Substitutions in an antibody Fv directed at a CENP-V/GFA domain

The surface covered by this antibody Fv is a stretch of β-strands and adjoining loops, where hydrophobic side chains lie among charged groups and exposed backbone. It belongs to a CENP-V/GFA domain-containing protein from Sphingomonadales. All structures here are modeled, and every binding effect is a prediction drawn from them, not a measurement.

Target sequence: MTSRIAHCHCRQLQITTSGEPYAVVMCHCRGCQQRTGAPFGVGAYFKLSDYKIAGKSNPYVRTGASGSPFENRFCPDCGTTVYWLTPFHPDGIGIATGCFEGDDLPAPSRSVWESERHQWVDVPAKDRWLEGRGGAKVAE

Starting design: VH: QVQLVQSGAEVKKPGSSVKVSCKASGYTLTDSSLHWVRQAPGQGLEWIGVISHSLDDTAYNQKFKGRATITADKSTSTAYMELSSLRSEDTAVYYCARATWIIAVFALITDVWGQGTLVTVSS VL: QIQLTQSPSSLSASVGDRVTITCSASSSVEYFYWYQQKPGKAPKAWIYKASNLASGVPSRFSGSGSGTDYTLTISSLQPEDFATYYCQQYLNPTLTFGGGTKVEIK

Backbone model:
Amino acid sequence: MTSRIAHCHCRQLQITTSGEPYAVVMCHCRGCQQRTGAPFGVGAYFKLSDYKIAGKSNPYVRTGASGSPFENRFCPDCGTTVYWLTPFHPDGIGIATGCFEGDDLPAPSRSVWESERHQWVDVPAKDRWLEGRGGAKVAE
Amino acid sequence: QVQLVQSGAEVKKPGSSVKVSCKASGYTLTDSSLHWVRQAPGQGLEWIGVISHSLDDTAYNQKFKGRATITADKSTSTAYMELSSLRSEDTAVYYCARATWIIAVFALITDVWGQGTLVTVSS
Amino acid sequence: QIQLTQSPSSLSASVGDRVTITCSASSSVEYFYWYQQKPGKAPKAWIYKASNLASGVPSRFSGSGSGTDYTLTISSLQPEDFATYYCQQYLNPTLTFGGGTKVEIK
């Protein structure tokens, strides 16, 4: 059983996970760009039996590109956004892959909102969408 | 109209098991998660566990791990909670409760509760 | 393991009184709720995310707090408000309830 830890800069906010994420998603929407300060974000998603949260977090609720809310959770002491909740993953949690110790998470299997993708960003995922899942796909 | 209808009261002997059912109507069982909560006579509320929207992921209060099993049957829209190795202190009203998102304020809330099932454990 | 301590465990009050119930968590919690329960009935969600009233809850109810300390206030108690109130927290995988506060007629 693989065990991993994700945490904020100051380590006060932590998430311990077990097993593999059920999805690793690369997102190019402006909200994810603003959250990361990079041209995209990558989230690893875990089901409720596979994670345990410790420490304080403050919420920041935003409207995602699809119109659905995302509640980002950041450390009030150091500002790191470690995880988020969304109705798109009602059973799970999205964890910022950059917050994990180590480098052994699976590569993204899905890429969404490529309509906002910076042209110099390569996408390693095969399941590619111009908008949210269920919308227009990226042509081959 | 969303409803949760639970099975009837049960009288059990110590050491036995009980399986309480919770039938959902007015919604698809996989649209929300379902919690189980009990209340001993004259006492407060105690969380037992939850089954996820997918109906194959569960989490339990540590107190009940190893004794409680939460399952669901999608074809009959019915969830179940089984409690084994019963003791007299397990005498309680057992509730199921649906948890759903309130999108406007981004909160998960238990908006529909079953009527409760009294389980009495006595010799 | 997060413990929730409600205070008081019971109180007597008259119609029209201002009532305040407190709930303290042993450590910071992610989501905080209040429930109302009348005898013989299932609990009803009353306040969610510390301060948001559930559908149909009268505006005389309010909730506040963050981190470890939370309050429920009834500005002017009405006959239908005599009940037991429970706080509840969630920080996966832990969901716990407070011990309850019974609000009774003086």

Numbering is sequential along each chain; binder residues carry VH or VL, and unprefixed residues are the target's. Each step modifies the incumbent, the best design so far.

The modeled complex suggests that VH Ser54→Glu/Asp57→Ser/Phe106→Val with VL Asn92→Phe greatly loosens binding relative to the starting design. The original residues hydrogen-bond to Asp91, Leu48, Ser49 and Tyr51 and cover the patch around Pro69 and Leu85. The variant cannot be placed reliably, so repulsion between the new glutamate and Asp91 is only a possible cause.

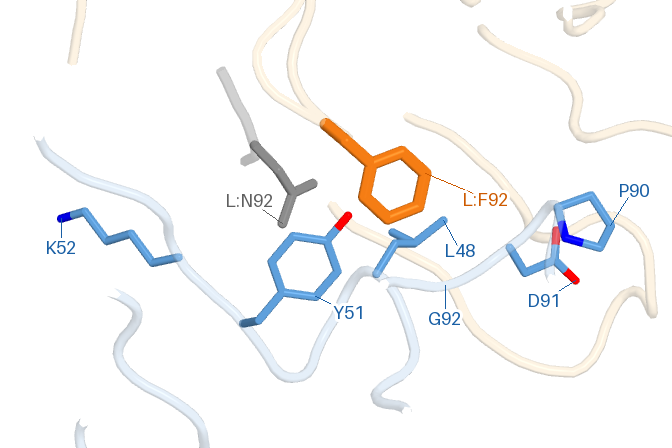
VL Asn92→Phe is overlaid on the earlier pose near Leu48 and Tyr51, with the old side chain gray, the new orange and target residues blue. The close-ups each come from a single predicted structure, whose polar contacts are dashed; a bond that most other predictions lack is treated as absent in the text.

Binding is next evaluated for VH His53→Trp/Asp57→Ser/Thr58→Ile/Phe106→Tyr, which is predicted to hurt it severely. VH His53 lies against Pro90 and hydrogen-bonds to Asp91, an arrangement that may not admit a bulky indole. No dependable pose emerges to test that idea.

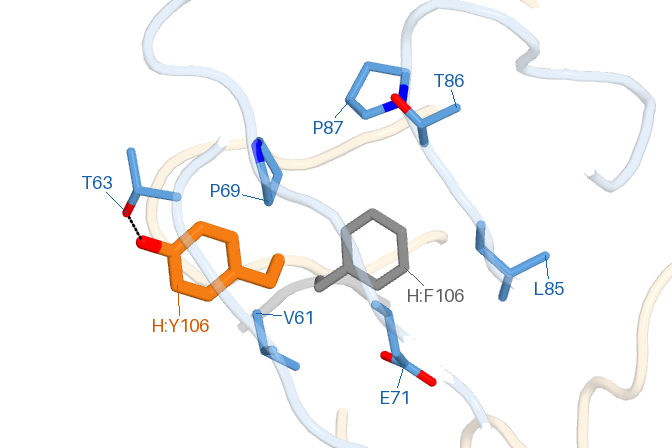
VH Phe106→Tyr is shown with Val61, Pro69, Glu71 and Leu85.

Variant VL Glu30→Arg/Tyr31→Asn shows a large loss in computed affinity. The original pair hydrogen-bonds to Glu71, Arg73 and Tyr83. Although the new geometry is uncertain, arginine would bring positive charge toward Arg73, and asparagine lacks the ring that rests on Leu85.

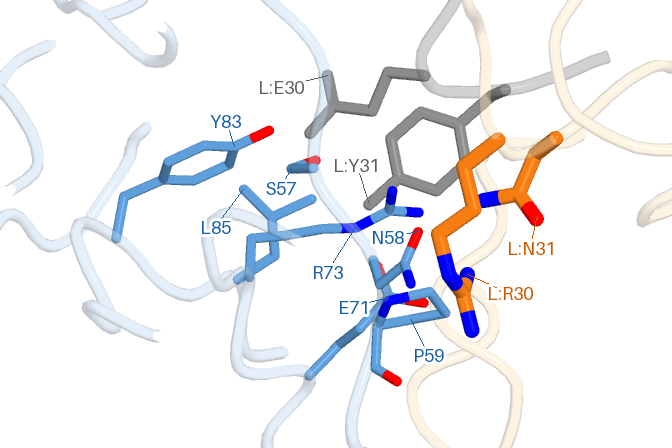
VL Glu30→Arg/Tyr31→Asn is overlaid on the earlier pose beside Glu71, Arg73 and Tyr83.

Modeling suggests that VH Phe106→Val with VL Tyr90→Arg tightens binding, and this design becomes the incumbent. Valine retains contact with Pro69, Glu71 and Leu85 but gives up Val61, Thr86 and Pro87, so an aromatic ring appears dispensable here. VL residue 90 merely trades a glancing contact with Tyr51 for one with Leu85. These contacts do not explain the gain.

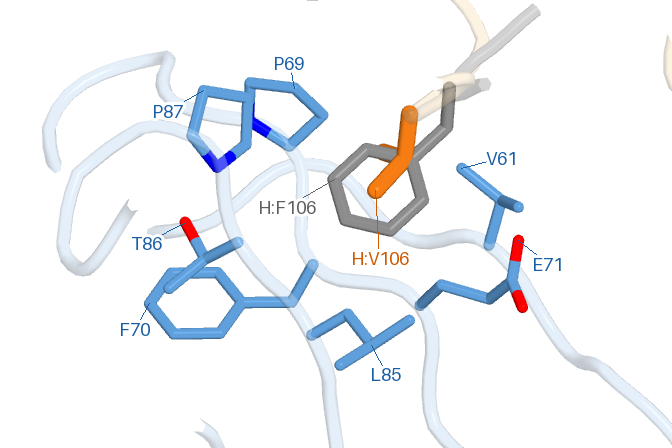
VH Phe106→Val is shown among Pro69, Glu71, Leu85 and Pro87.

On evaluation, VH Ser54→His with VL Glu30→Phe greatly hurts predicted binding. Histidine forfeits the serine's hydrogen bonds to Asp91. Phenylalanine settles against Pro59, Glu71 and Arg73 without the glutamate's bonds to Arg73 and Tyr83. The added packing probably fails to repay the polar contacts lost on both chains.

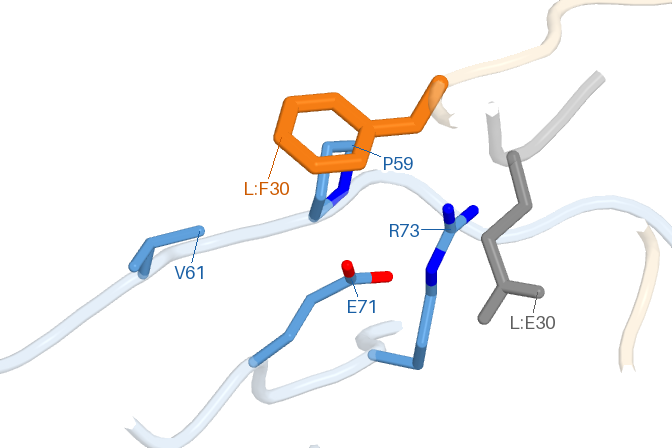
VL Glu30→Phe appears near Pro59, Glu71 and Arg73, with the old binder superposed on the new pose.

Variant VH Asp57→Ser/Ile103→Val shows essentially no change in computed affinity, and the incumbent stands. Serine preserves the hydrogen bonds to Leu48 and Ser49, while valine still meets Pro69 and Pro87. Hydrogen bonding therefore seems more important than charge at VH 57.

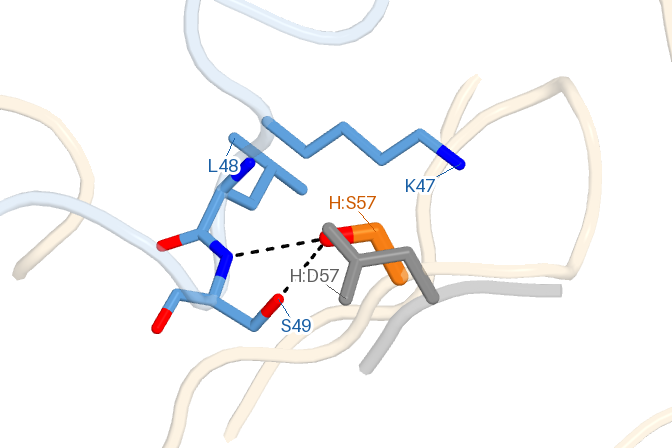
VH Asp57→Ser is shown beside Lys47, Leu48 and Ser49.

The model indicates that VH Ser33→Met with VL Pro93→Tyr tightens binding, and both substitutions are carried forward. Methionine reaches Asp91, whereas serine has no stable partner. Tyrosine keeps the proline's contacts with Leu48 and Tyr51 and adds a hydrogen bond to the Gly92 backbone. Nearby, VL Asn92 exchanges its bond to Tyr51 for one to the Ile53 backbone. Either longer side chain may help by filling unused space.

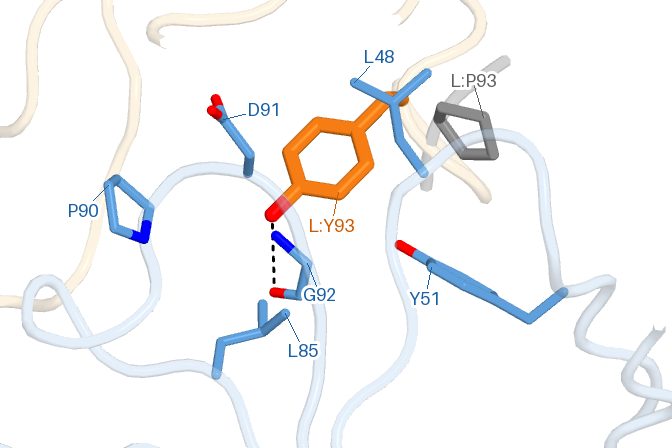
VL Pro93→Tyr is shown with Leu48, Tyr51 and Gly92.

Binding is then evaluated for VH Val106→Ala with VL Tyr31→Gly/Lys49→Arg/Leu91→Gln, which is expected to hurt it badly. Alanine retains only Pro69, and glutamine scarcely reaches Ile53, the leucine's partner. Glu71 loses both its hydrogen bond from VL Tyr31 and its salt bridge with VL Lys49. Uncovering these strands plausibly outweighs the new contacts of VH Trp101 and VL Tyr93.

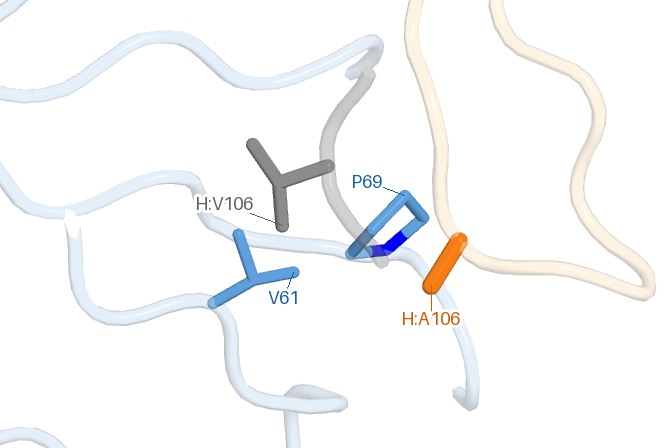
VH Val106→Ala appears beside Val61 and Pro69, with the old binder superposed on the new pose.

Variant VH Met33→Ser/His53→Pro/Asp57→Asn with VL Asn92→Leu suffers a large loss in predicted affinity. VH residues 33 and 53 release Asp91, and VH Asn57 touches Lys47 and Leu48 without the former hydrogen bonds. The pose shifts, and VL Leu92 lies on Tyr83 and Leu85 instead of bonding to the Ile53 backbone. The loss of several polar anchors together is a likely cause.

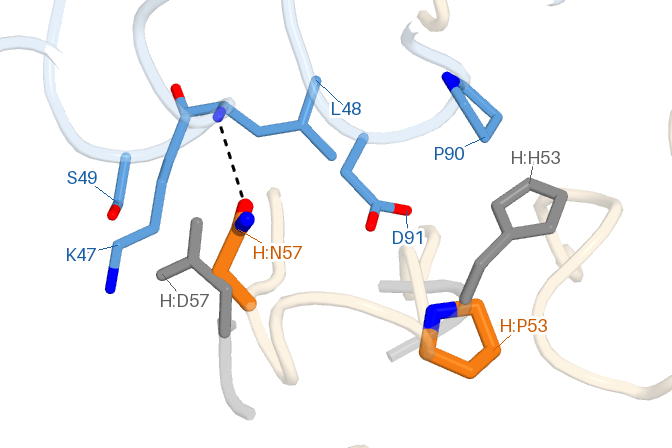
VH Asp57→Asn/His53→Pro is shown with Lys47, Leu48, Ser49, Pro90 and Asp91.

The modeled complex suggests that VH Leu55→Arg with VL Leu91→Tyr loosens binding. Arginine, replacing an unengaged leucine, meets Tyr22 and forms a salt bridge with Asp91. Tyrosine keeps the Ile53 contact and bonds to the backbone of Ile53 and Gly55. However, VH His53 loses its hold on Pro90 and Asp91, and the balance of contacts does not clearly explain the decline.

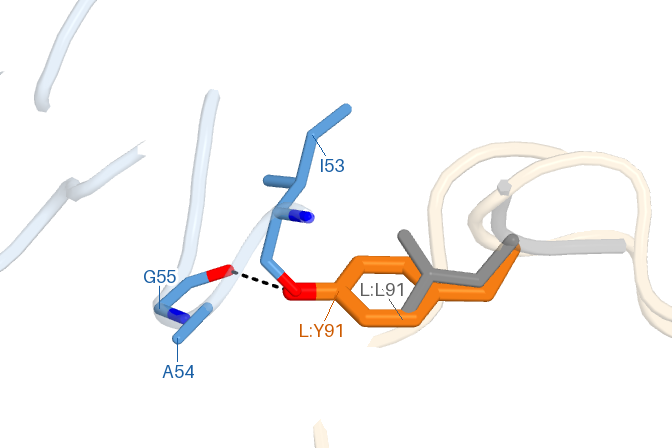
VL Leu91→Tyr is shown alongside Ile53, Ala54 and Gly55.

When evaluated, VH Ser52→Ile with VL Arg90→Lys sharply hurts modeled binding. Isoleucine touches Leu48 as well as the serine's partner Asp91, but VH Asp57 loses its bonds to the Leu48 and Ser49 backbone, perhaps through crowding by the branched side chain. Lysine gives up only a marginal contact with Leu85, though its share cannot be separated.

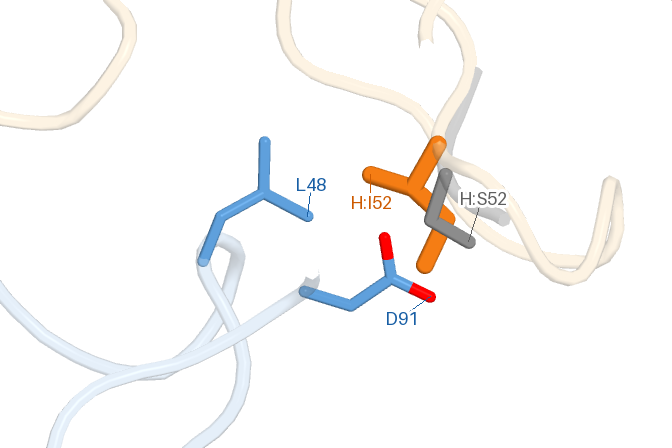
VH Ser52→Ile is shown with Leu48 and Asp91.

Variant VH Met33→Asn/His53→Leu/Val106→Gln with VL Asn92→Tyr shows a steep loss in computed affinity. The replaced residues engage Asp91, the Pro69 patch and the strand around Ile53. No credible complex results, but leucine cannot hydrogen-bond through its side chain, and glutamine may suit the largely nonpolar patch poorly.

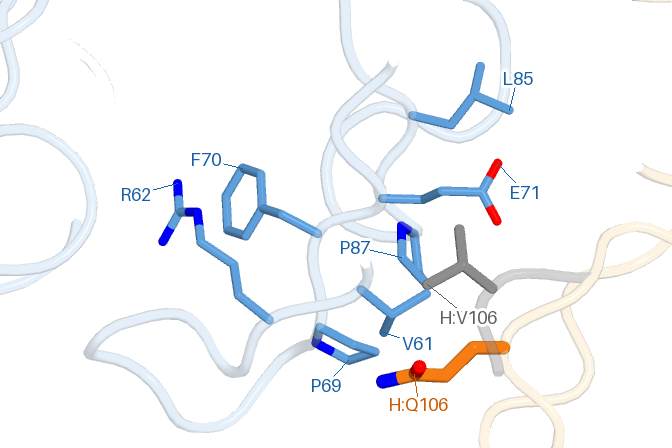
VH Val106→Gln is overlaid on the earlier pose near Val61, Pro69 and Leu85.

Modeling suggests that VH Leu55→Arg/Val105→Asp with VL Phe32→Leu/Asn92→His tightens binding, and all four substitutions enter the incumbent. In a shifted pose, VL His92 hydrogen-bonds to Tyr51 instead of the Ile53 backbone, and lies against Tyr51, Ile53 and Leu85. VH Arg55 again pairs with Asp91 as VH His53 disengages, while VH Ser52 gains a bond to Asp91 and VH Trp101 extends onto Leu85 and Thr86. Neither VH Asp105 nor VL Leu32 makes a persistent contact. The arginine's return hints that VL Tyr91 is the liability in the earlier pairing, although no step isolates either.

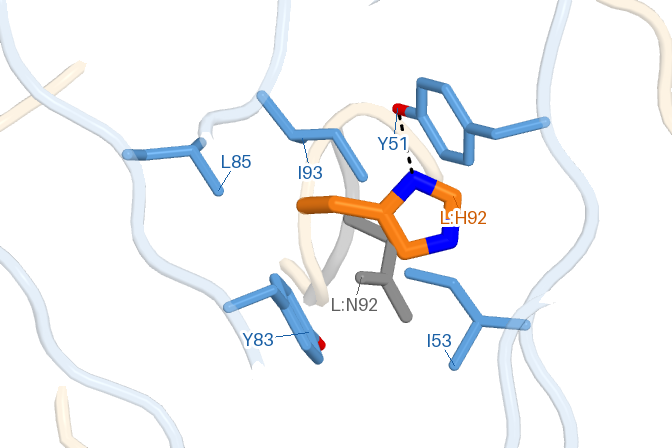
VL Asn92→His appears among Tyr51, Ile53 and Leu85, with the old binder superposed on the new pose.

Binding is evaluated for VH Ala104→Val with VL Tyr31→Phe/Leu91→His/Tyr93→Arg, which is predicted to hurt it greatly. In the incumbent, VL Tyr93 lies against Leu48 and Leu85 and bonds to the backbone of Pro90 and Gly92, while VL Tyr31 covers Val61 and Glu71. A flexible, charged arginine may fit the former site poorly, but the variant yields no trustworthy pose.

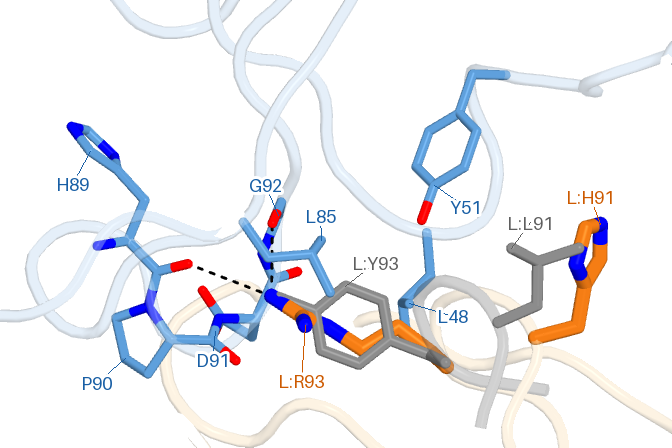
VL Tyr93→Arg/Leu91→His is shown with Leu48, Leu85, Pro90 and Gly92.

Variant VH Arg55→Tyr/Trp101→Leu with VL Ser28→Asn/Tyr93→Lys shows a large loss in expected affinity. It removes the charge paired with Asp91 and two aromatic rings that rest on Leu85 and Pro90. Any of these losses could matter, and the new contacts cannot be assigned with confidence.

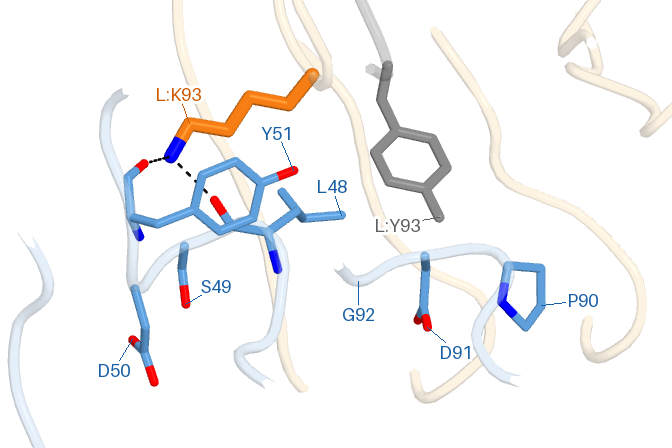
VL Tyr93→Lys is shown near Leu48, Tyr51, Pro90 and Asp91.

The model indicates that VH Asp57→Glu with VL Arg90→Lys greatly loosens binding. Both substitutions conserve charge, yet no reliable pose remains. Glutamate may be too long to reproduce the bonds to Leu48 and Ser49, and lysine may imitate poorly the salt bridge that VL Arg90 now makes with Glu71.

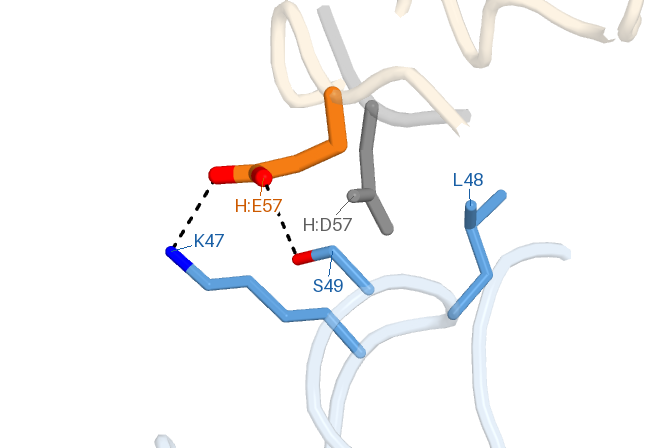
VH Asp57→Glu is shown beside Lys47, Leu48 and Ser49.

The best design overall carries VH Ser33→Met/Leu55→Arg/Val105→Asp/Phe106→Val and VL Phe32→Leu/Tyr90→Arg/Asn92→His/Pro93→Tyr. Its interface is confidently modeled, and it is predicted to bind far better than the starting design.

Its sequence: VH: QVQLVQSGAEVKKPGSSVKVSCKASGYTLTDSMLHWVRQAPGQGLEWIGVISHSRDDTAYNQKFKGRATITADKSTSTAYMELSSLRSEDTAVYYCARATWIIADVALITDVWGQGTLVTVSS VL: QIQLTQSPSSLSASVGDRVTITCSASSSVEYLYWYQQKPGKAPKAWIYKASNLASGVPSRFSGSGSGTDYTLTISSLQPEDFATYYCQQRLHYTLTFGGGTKVEIK

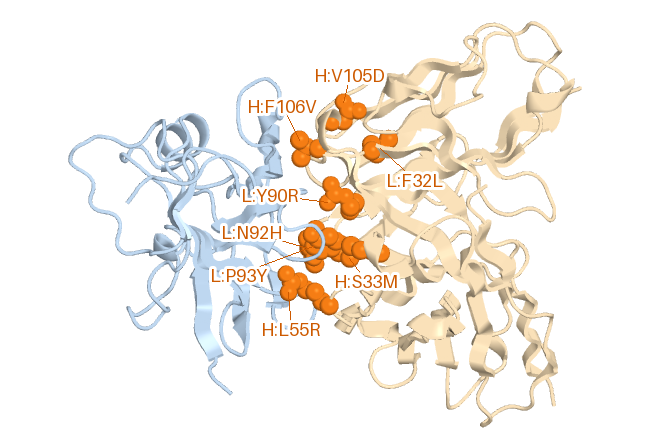
The whole final complex shows the target in pale blue, the binder in pale orange and the substituted side chains as orange spheres.

The predictions favor a binder that combines polar anchors with ring packing. Asp91 is best surrounded by small hydroxyl side chains at VH 52 and 54, arginine at VH 55 and methionine at VH 33. The Leu48–Ser49 loop prefers a short hydrogen-bonding residue at VH 57, either aspartate or serine. VH Trp101 and VL Tyr93 supply aromatic surface over Leu85 and Pro90 while bonding to target backbone, and VL His92 offers Tyr51 a polar ring. Modest aliphatic residues suffice at VH 103 and 106, while Glu71 is met by VL Tyr31 and VL Arg90.

The predictions disfavor bulk at VH 52 or 54, basic residues at VL 93, lysine at VL 90, and stripping away the partners of Glu71 or Asp91. Because every step combines substitutions, each preference remains an inference from groups of changes.